Target, a Deinococcus lipoprotein or one domain of it: MKKSLFLASIVLLLTGCAENNAPTAKPEISLSAGRVTVVSGASEVTTEINLTRRNGHAEEVTLSVSGMPQGMCAVFEKSVLSASETVAKLRLKAINVPSQLYKLTVTADSPSAKTSTTLEVIVNIAD

Starting design, a 63-residue minibinder: SLQYAFANGDPDMYEWLVEVARELGEDRDELLRNMREGLADLFDGDEAAVDAAMDEFRRVLDQ

Predicted complex (target, then binder):
Amino acid sequence: MKKSLFLASIVLLLTGCAENNAPTAKPEISLSAGRVTVVSGASEVTTEINLTRRNGHAEEVTLSVSGMPQGMCAVFEKSVLSASETVAKLRLKAINVPSQLYKLTVTADSPSAKTSTTLEVIVNIAD
Amino acid sequence: SLQYAFANGDPDMYEWLVEVARELGEDRDELLRNMREGLADLFDGDEAAVDAAMDEFRRVLDQ
Repeated sequence: MKKSLFLASIVLLLTGCAENNAPTAKPEISLSAGRVTVVSGASEVTTEINLTRRNGHAEEVTLSVSGMPQGMCAVFEKSVLSASETVAKLRLKAINVPSQLYKLTVTADSPSAKTSTTLEVIVNIAD
Repeated sequence: SLQYAFANGDPDMYEWLVEVARELGEDRDELLRNMREGLADLFDGDEAAVDAAMDEFRRVLDQ
């Protein structure tokens, strides 16, 4: 009768593992971006975009930026963050961009979570 | 006409993007793919504007 006992034990283990009574919190991410100043017609600037991972989020995150005016370009030094990475560096350059505050949208995307934040870019004119 | 003037990036901007890509060791095909994706977003799906901008970018890249 050892075979019957063995089967009962296996079924009990699988049933126990399959019925998780604790709700699993959904993986979450959030972004933090600040305010940066760039001088139109001058050198590039670099700013950091910070990613916070919560509830066991460990997926690759793809970063993007949008909302640049004509004459402004932005480049991520690394636009895909691995599970262990939480900081991205963004390079900005402006040529012939009117002096004002621009609100850019930075987006982080992964299979289980997506978020956006505002990056404020102040454009000044070179002396 | 005027649409093409606004669609083309400043040559000095393209030179900067090429310098950044070289510093970061970005592969040419990846660079062109990423550039086209960014221009597509900028020009909101205007394929003629994207194609013109890509032609100008390739000229700077291959200098």

The site centres on target residues M72 to F76 and R91 to K93, which lie in strands, bordered by the L63 to V65 strand and by loops bearing E44, M68 to G71, E77 to V80 and I95. The starting binder meets it mainly through helix 1, using M13, W16, V20, E23 and L24. Every structure and binding effect described here is computed, not measured. Each round alters the best design so far, called the reference.

## Round 1: M13Y/L17A

Binder M13 packs against target M72, C73, K93 and I95, while L17 grazes target V75. Scoring M13Y/L17A predicts much poorer binding. The variant has no reliable pose from which to read contacts. A rigid tyrosine may fit badly where flexible methionine lay, and alanine removes nonpolar bulk, but the two effects cannot be separated.

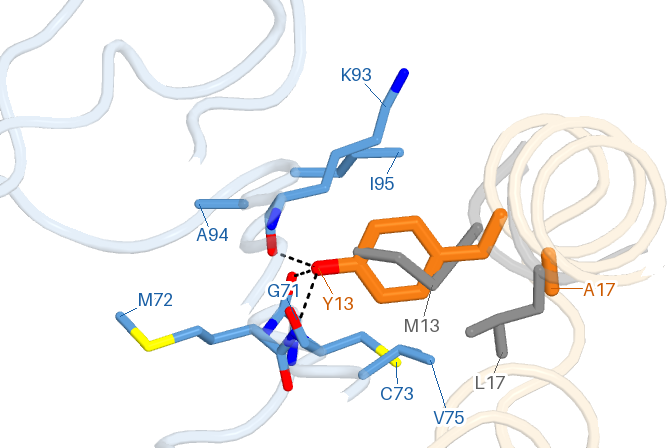
M13Y/L17A near target M72, C73, V75, K93 and I95, with old side chains gray, new ones orange and target residues blue. In every panel, a dashed line is a polar contact in that particular model; only those that persist from model to model count as bonds in the text.

## Round 2: D10Y/E23R

Binder D10 rests on target I95, and E23 forms a salt bridge with target R91. The variant is predicted to associate far less readily than the reference. Its placement is uncertain. Arginine at 23 would face another positive charge, a plausible penalty, although the bulky Y10 may also contribute.

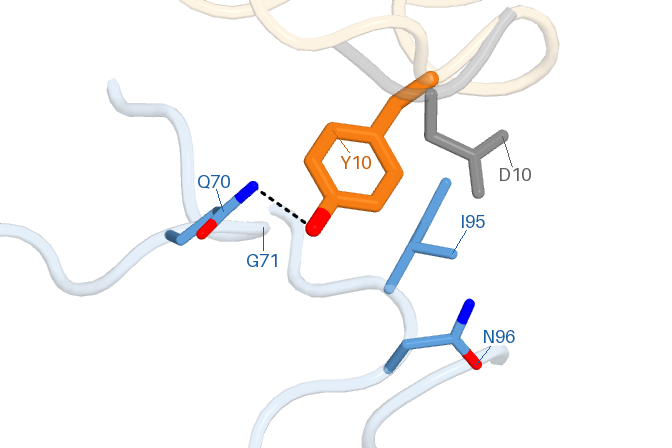
D10Y near target Q70, G71, I95 and N96.

## Round 3: D12V/M13V

Binder D12 only brushes target I95, beside the broad contact made by M13. The modelled grip of D12V/M13V loosens sharply. No dependable complex emerges. Valine lacks the reach of methionine, and adjacent β-branched residues may also destabilize helix 1.

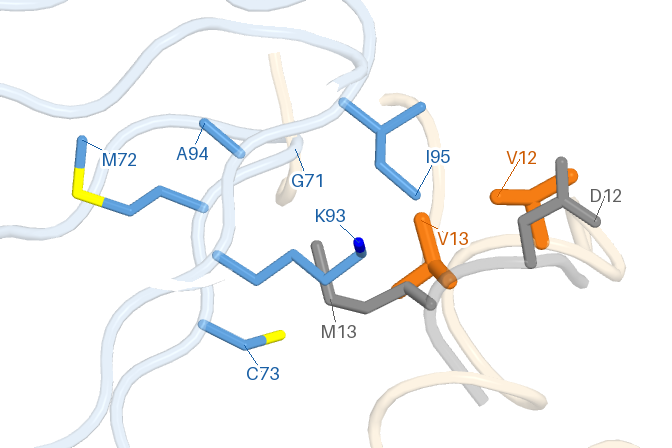
D12V/M13V, laid onto the reference pose, near target M72, C73, K93 and I95.

## Round 4: L2I/N8G

Binder L2 and N8 are loop residues without steady target contacts. The binder with L2I/N8G is expected to bind more avidly and becomes the reference.

I2 lightly touches target V75, F76 and E77, and G8 skims target Q70. More tellingly, binder S1, Q3 and A7 gain backbone hydrogen bonds to target S79, F76 and G71, respectively. The N-terminal segment appears to pair with the edge of the target's sheet. Isoleucine favors extended backbones and glycine eases turns, so either could promote this arrangement.

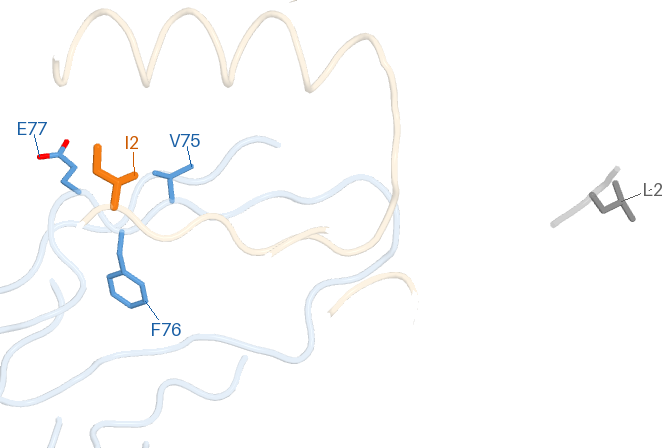
L2I near target V75, F76 and E77, with the old binder laid onto the new pose.

## Round 5: Y4F/L61Y

Binder Y4, in strand 1, packs on target V75, whereas L61 in helix 3 makes no lasting contact. Scoring Y4F/L61Y predicts essentially unchanged binding, and the reference stays.

F4 keeps the V75 contact, suggesting that the ring matters more than the hydroxyl, and Y61 remains off the interface. Binder S1 loses its backbone pairing with target S79 and A7 leaves target M68, at no evident net cost.

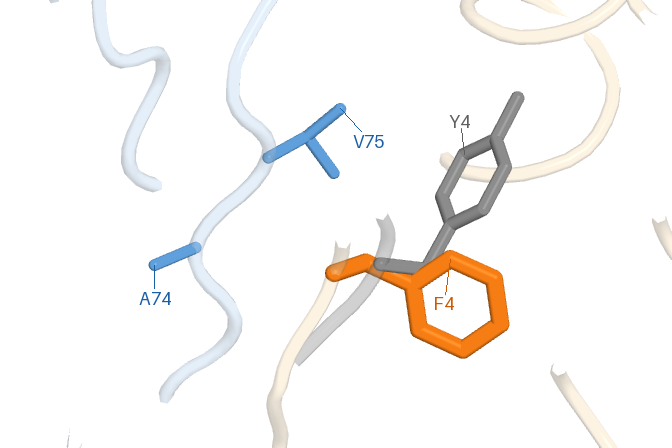
Y4F near target A74 and V75.

## Round 6: Q3N/E23D

Binder Q3 pairs with the backbone of target F76 and packs on F76 and S79, while E23 bridges to target R91. The variant is predicted to associate about as readily as the reference and is not kept.

N3 gives up F76, stays on S79 and hydrogen bonds to the backbone of target L63. D23 preserves the salt bridge. Binder A5 gains packing on target V65 and A74, and V20 on target V75, so gains and losses may cancel.

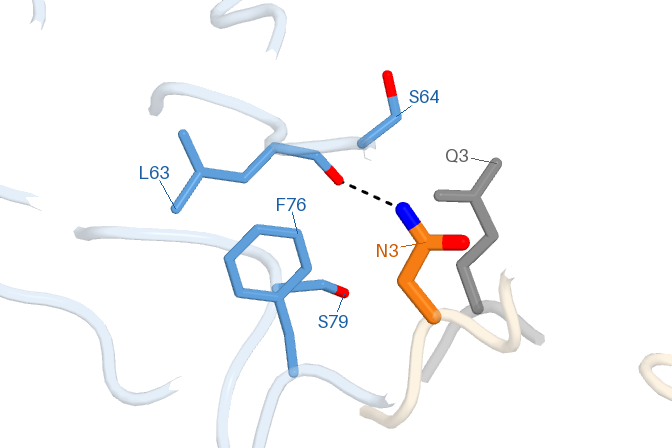
Q3N near target L63, S64, F76 and S79, with the old binder laid onto the new pose.

## Round 7: G9A/D12E

Binder G9 has no steady target contact, and D12 lies at the fringe of target I95. The modelled grip of G9A/D12E tightens, and both changes are carried forward.

The longer E12 packs on I95, while A9 stays clear of the target. Binder Q3 gains a hydrogen bond to the backbone of target L63, and A7 loses its bond to target G71. Glutamate's extra methylene may help cover I95, or alanine may stiffen the loop before helix 1.

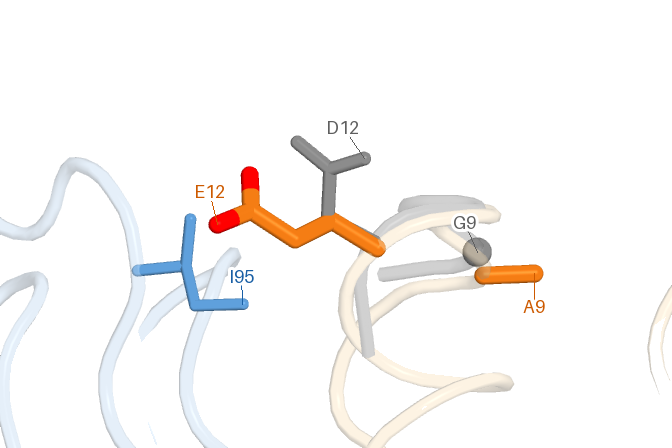
G9A/D12E near target I95.

## Round 8: I2Y/W16Q

Binder I2 grazes target V75 to E77. W16 hydrogen bonds to target E44 and packs on E44, C73, V75, R91, L92 and K93. The binder with I2Y/W16Q is expected to bind far less avidly.

It cannot be placed with confidence. Glutamine can donate a hydrogen bond but cannot replace the broad indole face, which is the likelier problem, though Y2 is not excluded.

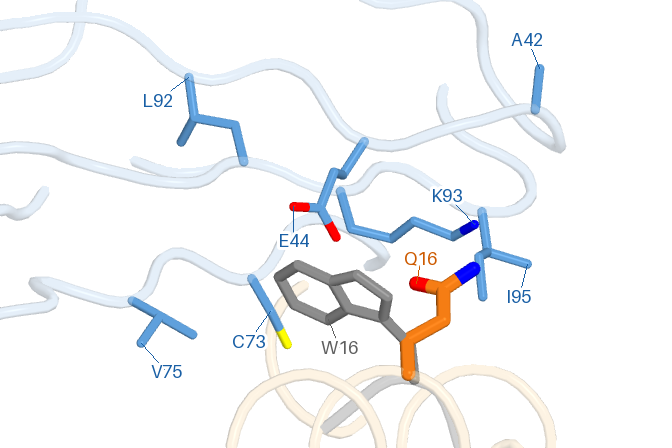
W16Q, laid onto the reference pose, near target E44, C73, V75, L92 and K93.

## Round 9: D10S/L17M

In the current reference, binder D10 has no steady target contact and L17 only just reaches target V75. Scoring D10S/L17M predicts better binding, making this the new reference.

M17 packs on target C73 and V75, and binder W16 adds target A74. S10 makes no steady contact. Unbranched methionine probably settles onto this nonpolar patch more closely than leucine, although removing the charge at 10 could also help.

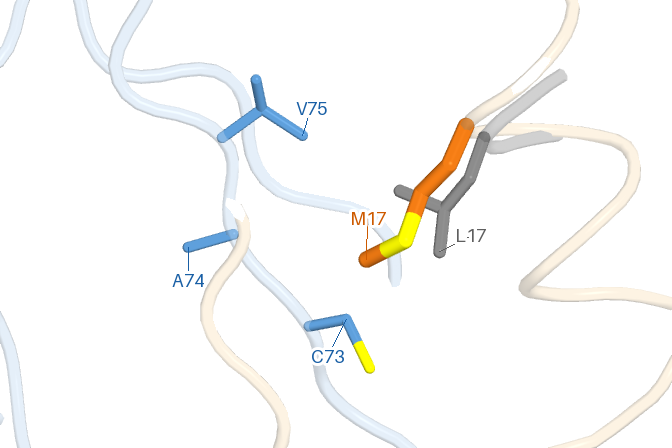
L17M near target C73, A74 and V75.

## Round 10: Y4F/E23D

Binder Y4 rests on target V75. E23 bridges to target R91 but also lies near the like-charged target E44. The variant is predicted to associate far less readily than the reference.

F4 touches target C73 and V75, and D23 retains the bridge. Binder Q3 loses its hydrogen bond to target L63 and its packing on F76, and S1 loses a hydrogen bond to target S79. The strand may be less well seated, but both changes appeared in neutral pairs earlier, and the contacts do not explain so large a drop.

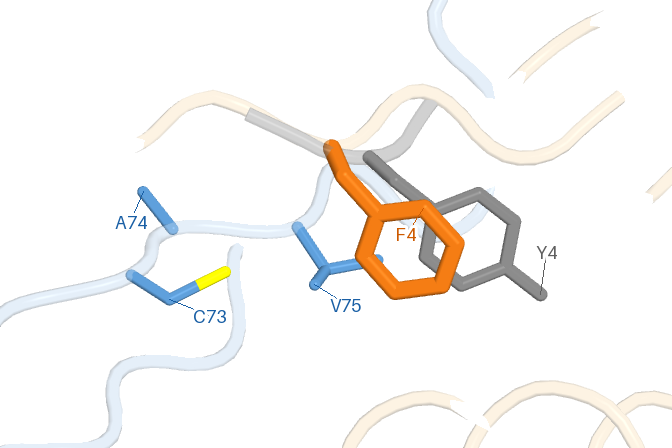
Y4F near target C73, A74 and V75.

## Round 11: M13V/E23Y

Binder M13 spans target M72, C73, K93 and I95, and E23 pairs with target R91. The modelled grip of M13V/E23Y loosens, so the reference stands.

V13 reaches only C73, and Y23 packs on R91 without a salt bridge. Binder F6 and M17 also lose target C73. Both the shorter side chain and the missing charge are plausible causes.

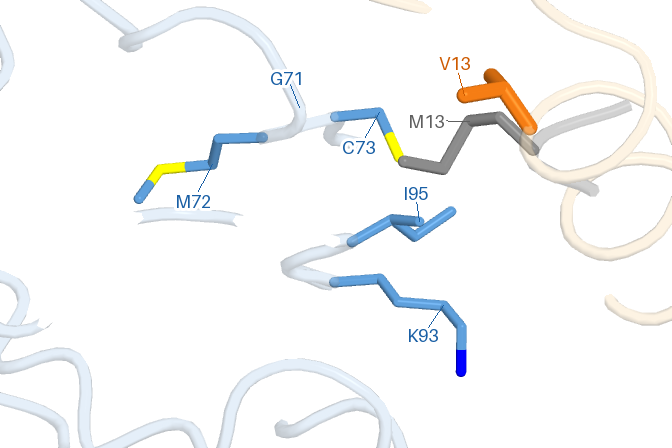
M13V near target M72, C73, K93 and I95.

## Round 12: Y4F/L31T

Binder Y4 contacts target V75, while L31 in helix 2 has no steady target partner. The binder with Y4F/L31T is expected to bind about as avidly as the reference, which is retained.

F4 again sits on V75, and T31 stays off the target. Small shifts elsewhere include loss of the backbone bond between binder A7 and target M72. Y4F is tolerated on this reference, so the drop in round 10 probably involves E23D or that particular combination.

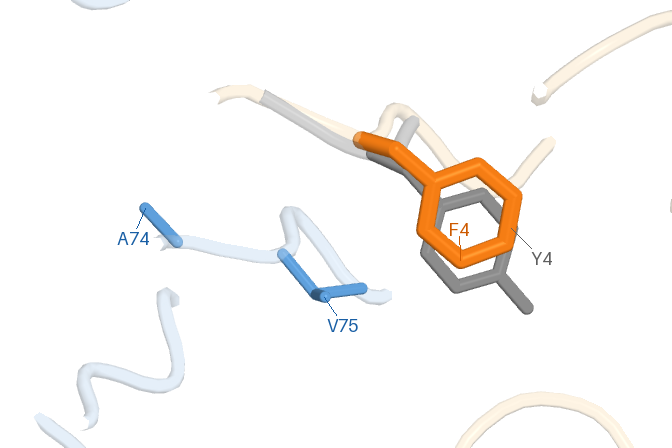
Y4F near target A74 and V75.

## Round 13: Y14F/D27P

Neither binder Y14, in helix 1, nor D27, in a loop, steadily touches the target. Scoring Y14F/D27P predicts little difference in binding, and neither change is kept.

F14 and P27 likewise make no steady contact, consistent with tolerance outside the interface. Binder M13 trades target K93 for G71, F6 leaves target C73, and V20 gains target V75.

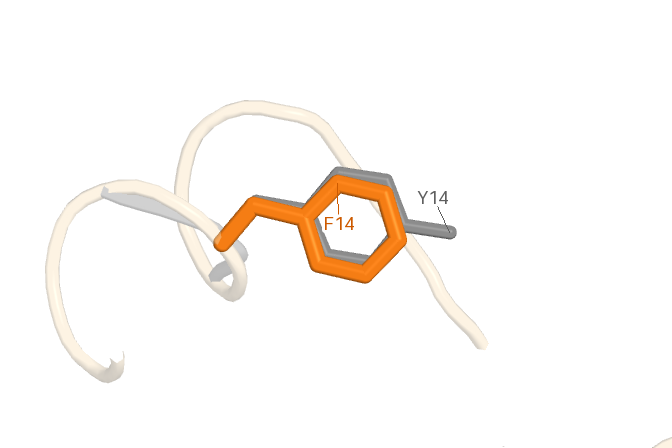
Y14F, with no target residue close enough to be drawn.

## Round 14: I2T/W16G

Binder I2 skims target V75 to E77, while W16 lies across both central target strands and hydrogen bonds to target E44. The variant is predicted to associate far less readily than the reference.

T2 hydrogen bonds to the backbone of target E77, but G16 retains only a glancing contact with target K93. Glycine removes the binder's broadest contact and favors helices poorly. As in round 8, losing tryptophan is the probable cause, though position 2 changes both times.

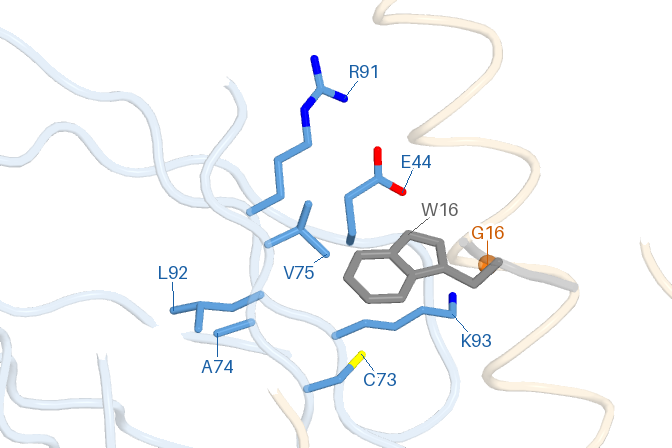
W16G near target E44, C73 to V75 and R91 to K93.

## Round 15: I2L/M17F

Binder I2 lies lightly against target V75 to E77, and M17 packs on target C73 and V75. The modelled grip of I2L/M17F loosens greatly.

L2 packs on V75 and E77, and F17 keeps both of methionine's partners. However, binder A7 loses its backbone bond to target M72, A5 leaves target A74, and M13 leaves target K93. The same losses are tolerated in round 12, so they are an insufficient explanation. The rigid ring may crowd the interface, or leucine may undo part of the gain from round 4.

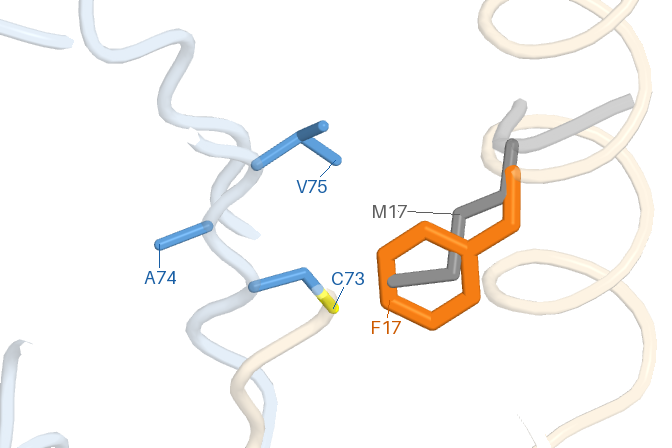
M17F near target C73, A74 and V75.

## Round 16: F6Y/A7N

Binder F6 packs on target C73, while A7 packs on target M68 and pairs with the backbone of M72. The binder with F6Y/A7N is expected to bind far less avidly.

Y6 spreads over target G71 to C73. N7 packs on target M68 to Q70 and hydrogen bonds to the backbones of M68, G71 and M72. Yet binder W16 loses target A74 and L92, and A5 also leaves A74. The added polar groups may be costly to bury, or may displace the central packing.

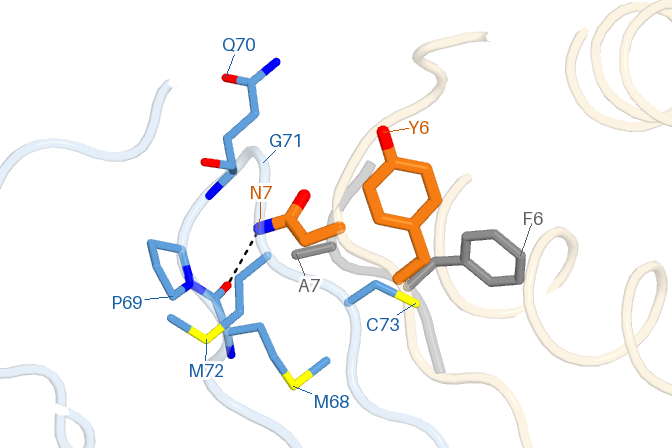
F6Y/A7N near target M68 to C73.

## Final design

The best design is the reference from round 9, carrying L2I/N8G/G9A/D10S/D12E/L17M. It has a confidently modelled interface and is predicted to bind far better than the starting design.

Final sequence: SIQYAFAGASPEMYEWMVEVARELGEDRDELLRNMREGLADLFDGDEAAVDAAMDEFRRVLDQ

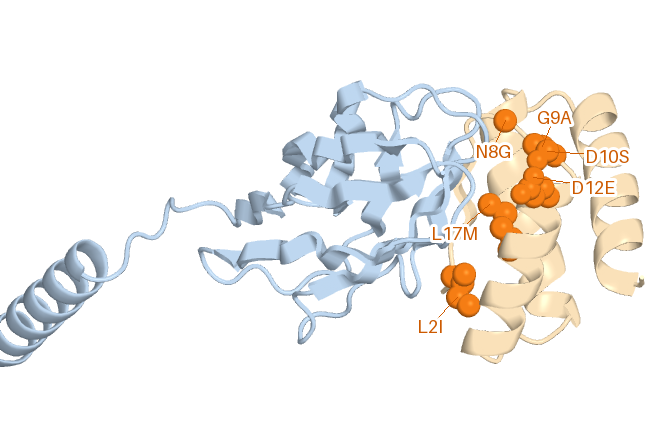
The whole final complex, with the target pale blue, the binder pale orange and side chains that differ from the start as orange spheres.

## What the predictions favor

The predictions favor a binder that lays a short strand along the target's sheet and covers the neighboring face with a helix. The backbones of binder S1, Q3, A5 and A7 pair with target S79, F76, A74 and M72, respectively. The preferred segment has isoleucine at 2, an aromatic ring at 4 over target V75, phenylalanine at 6 over target C73, a small residue at 7 and glycine at 8.

On the helix, the favored arrangement has W16 spanning the central target strands and hydrogen bonding to target E44, with flexible methionines at 13 and 17 covering the patch around target C73. Binder E12 reaches target I95, V20 and L24 pack on target R91 and E77, and an acid at 23, most safely glutamate, pairs with R91.

Because all changes come in pairs, individual preferences remain inferences. The predictions argue against shrinking W16, placing valine or a ring at 13, alanine or a ring at 17, removing or reversing the charge at 23, and adding polar bulk at 6 and 7. The substitutions tried at binder positions 14, 27, 31 and 61, away from the target, leave predicted binding about the same.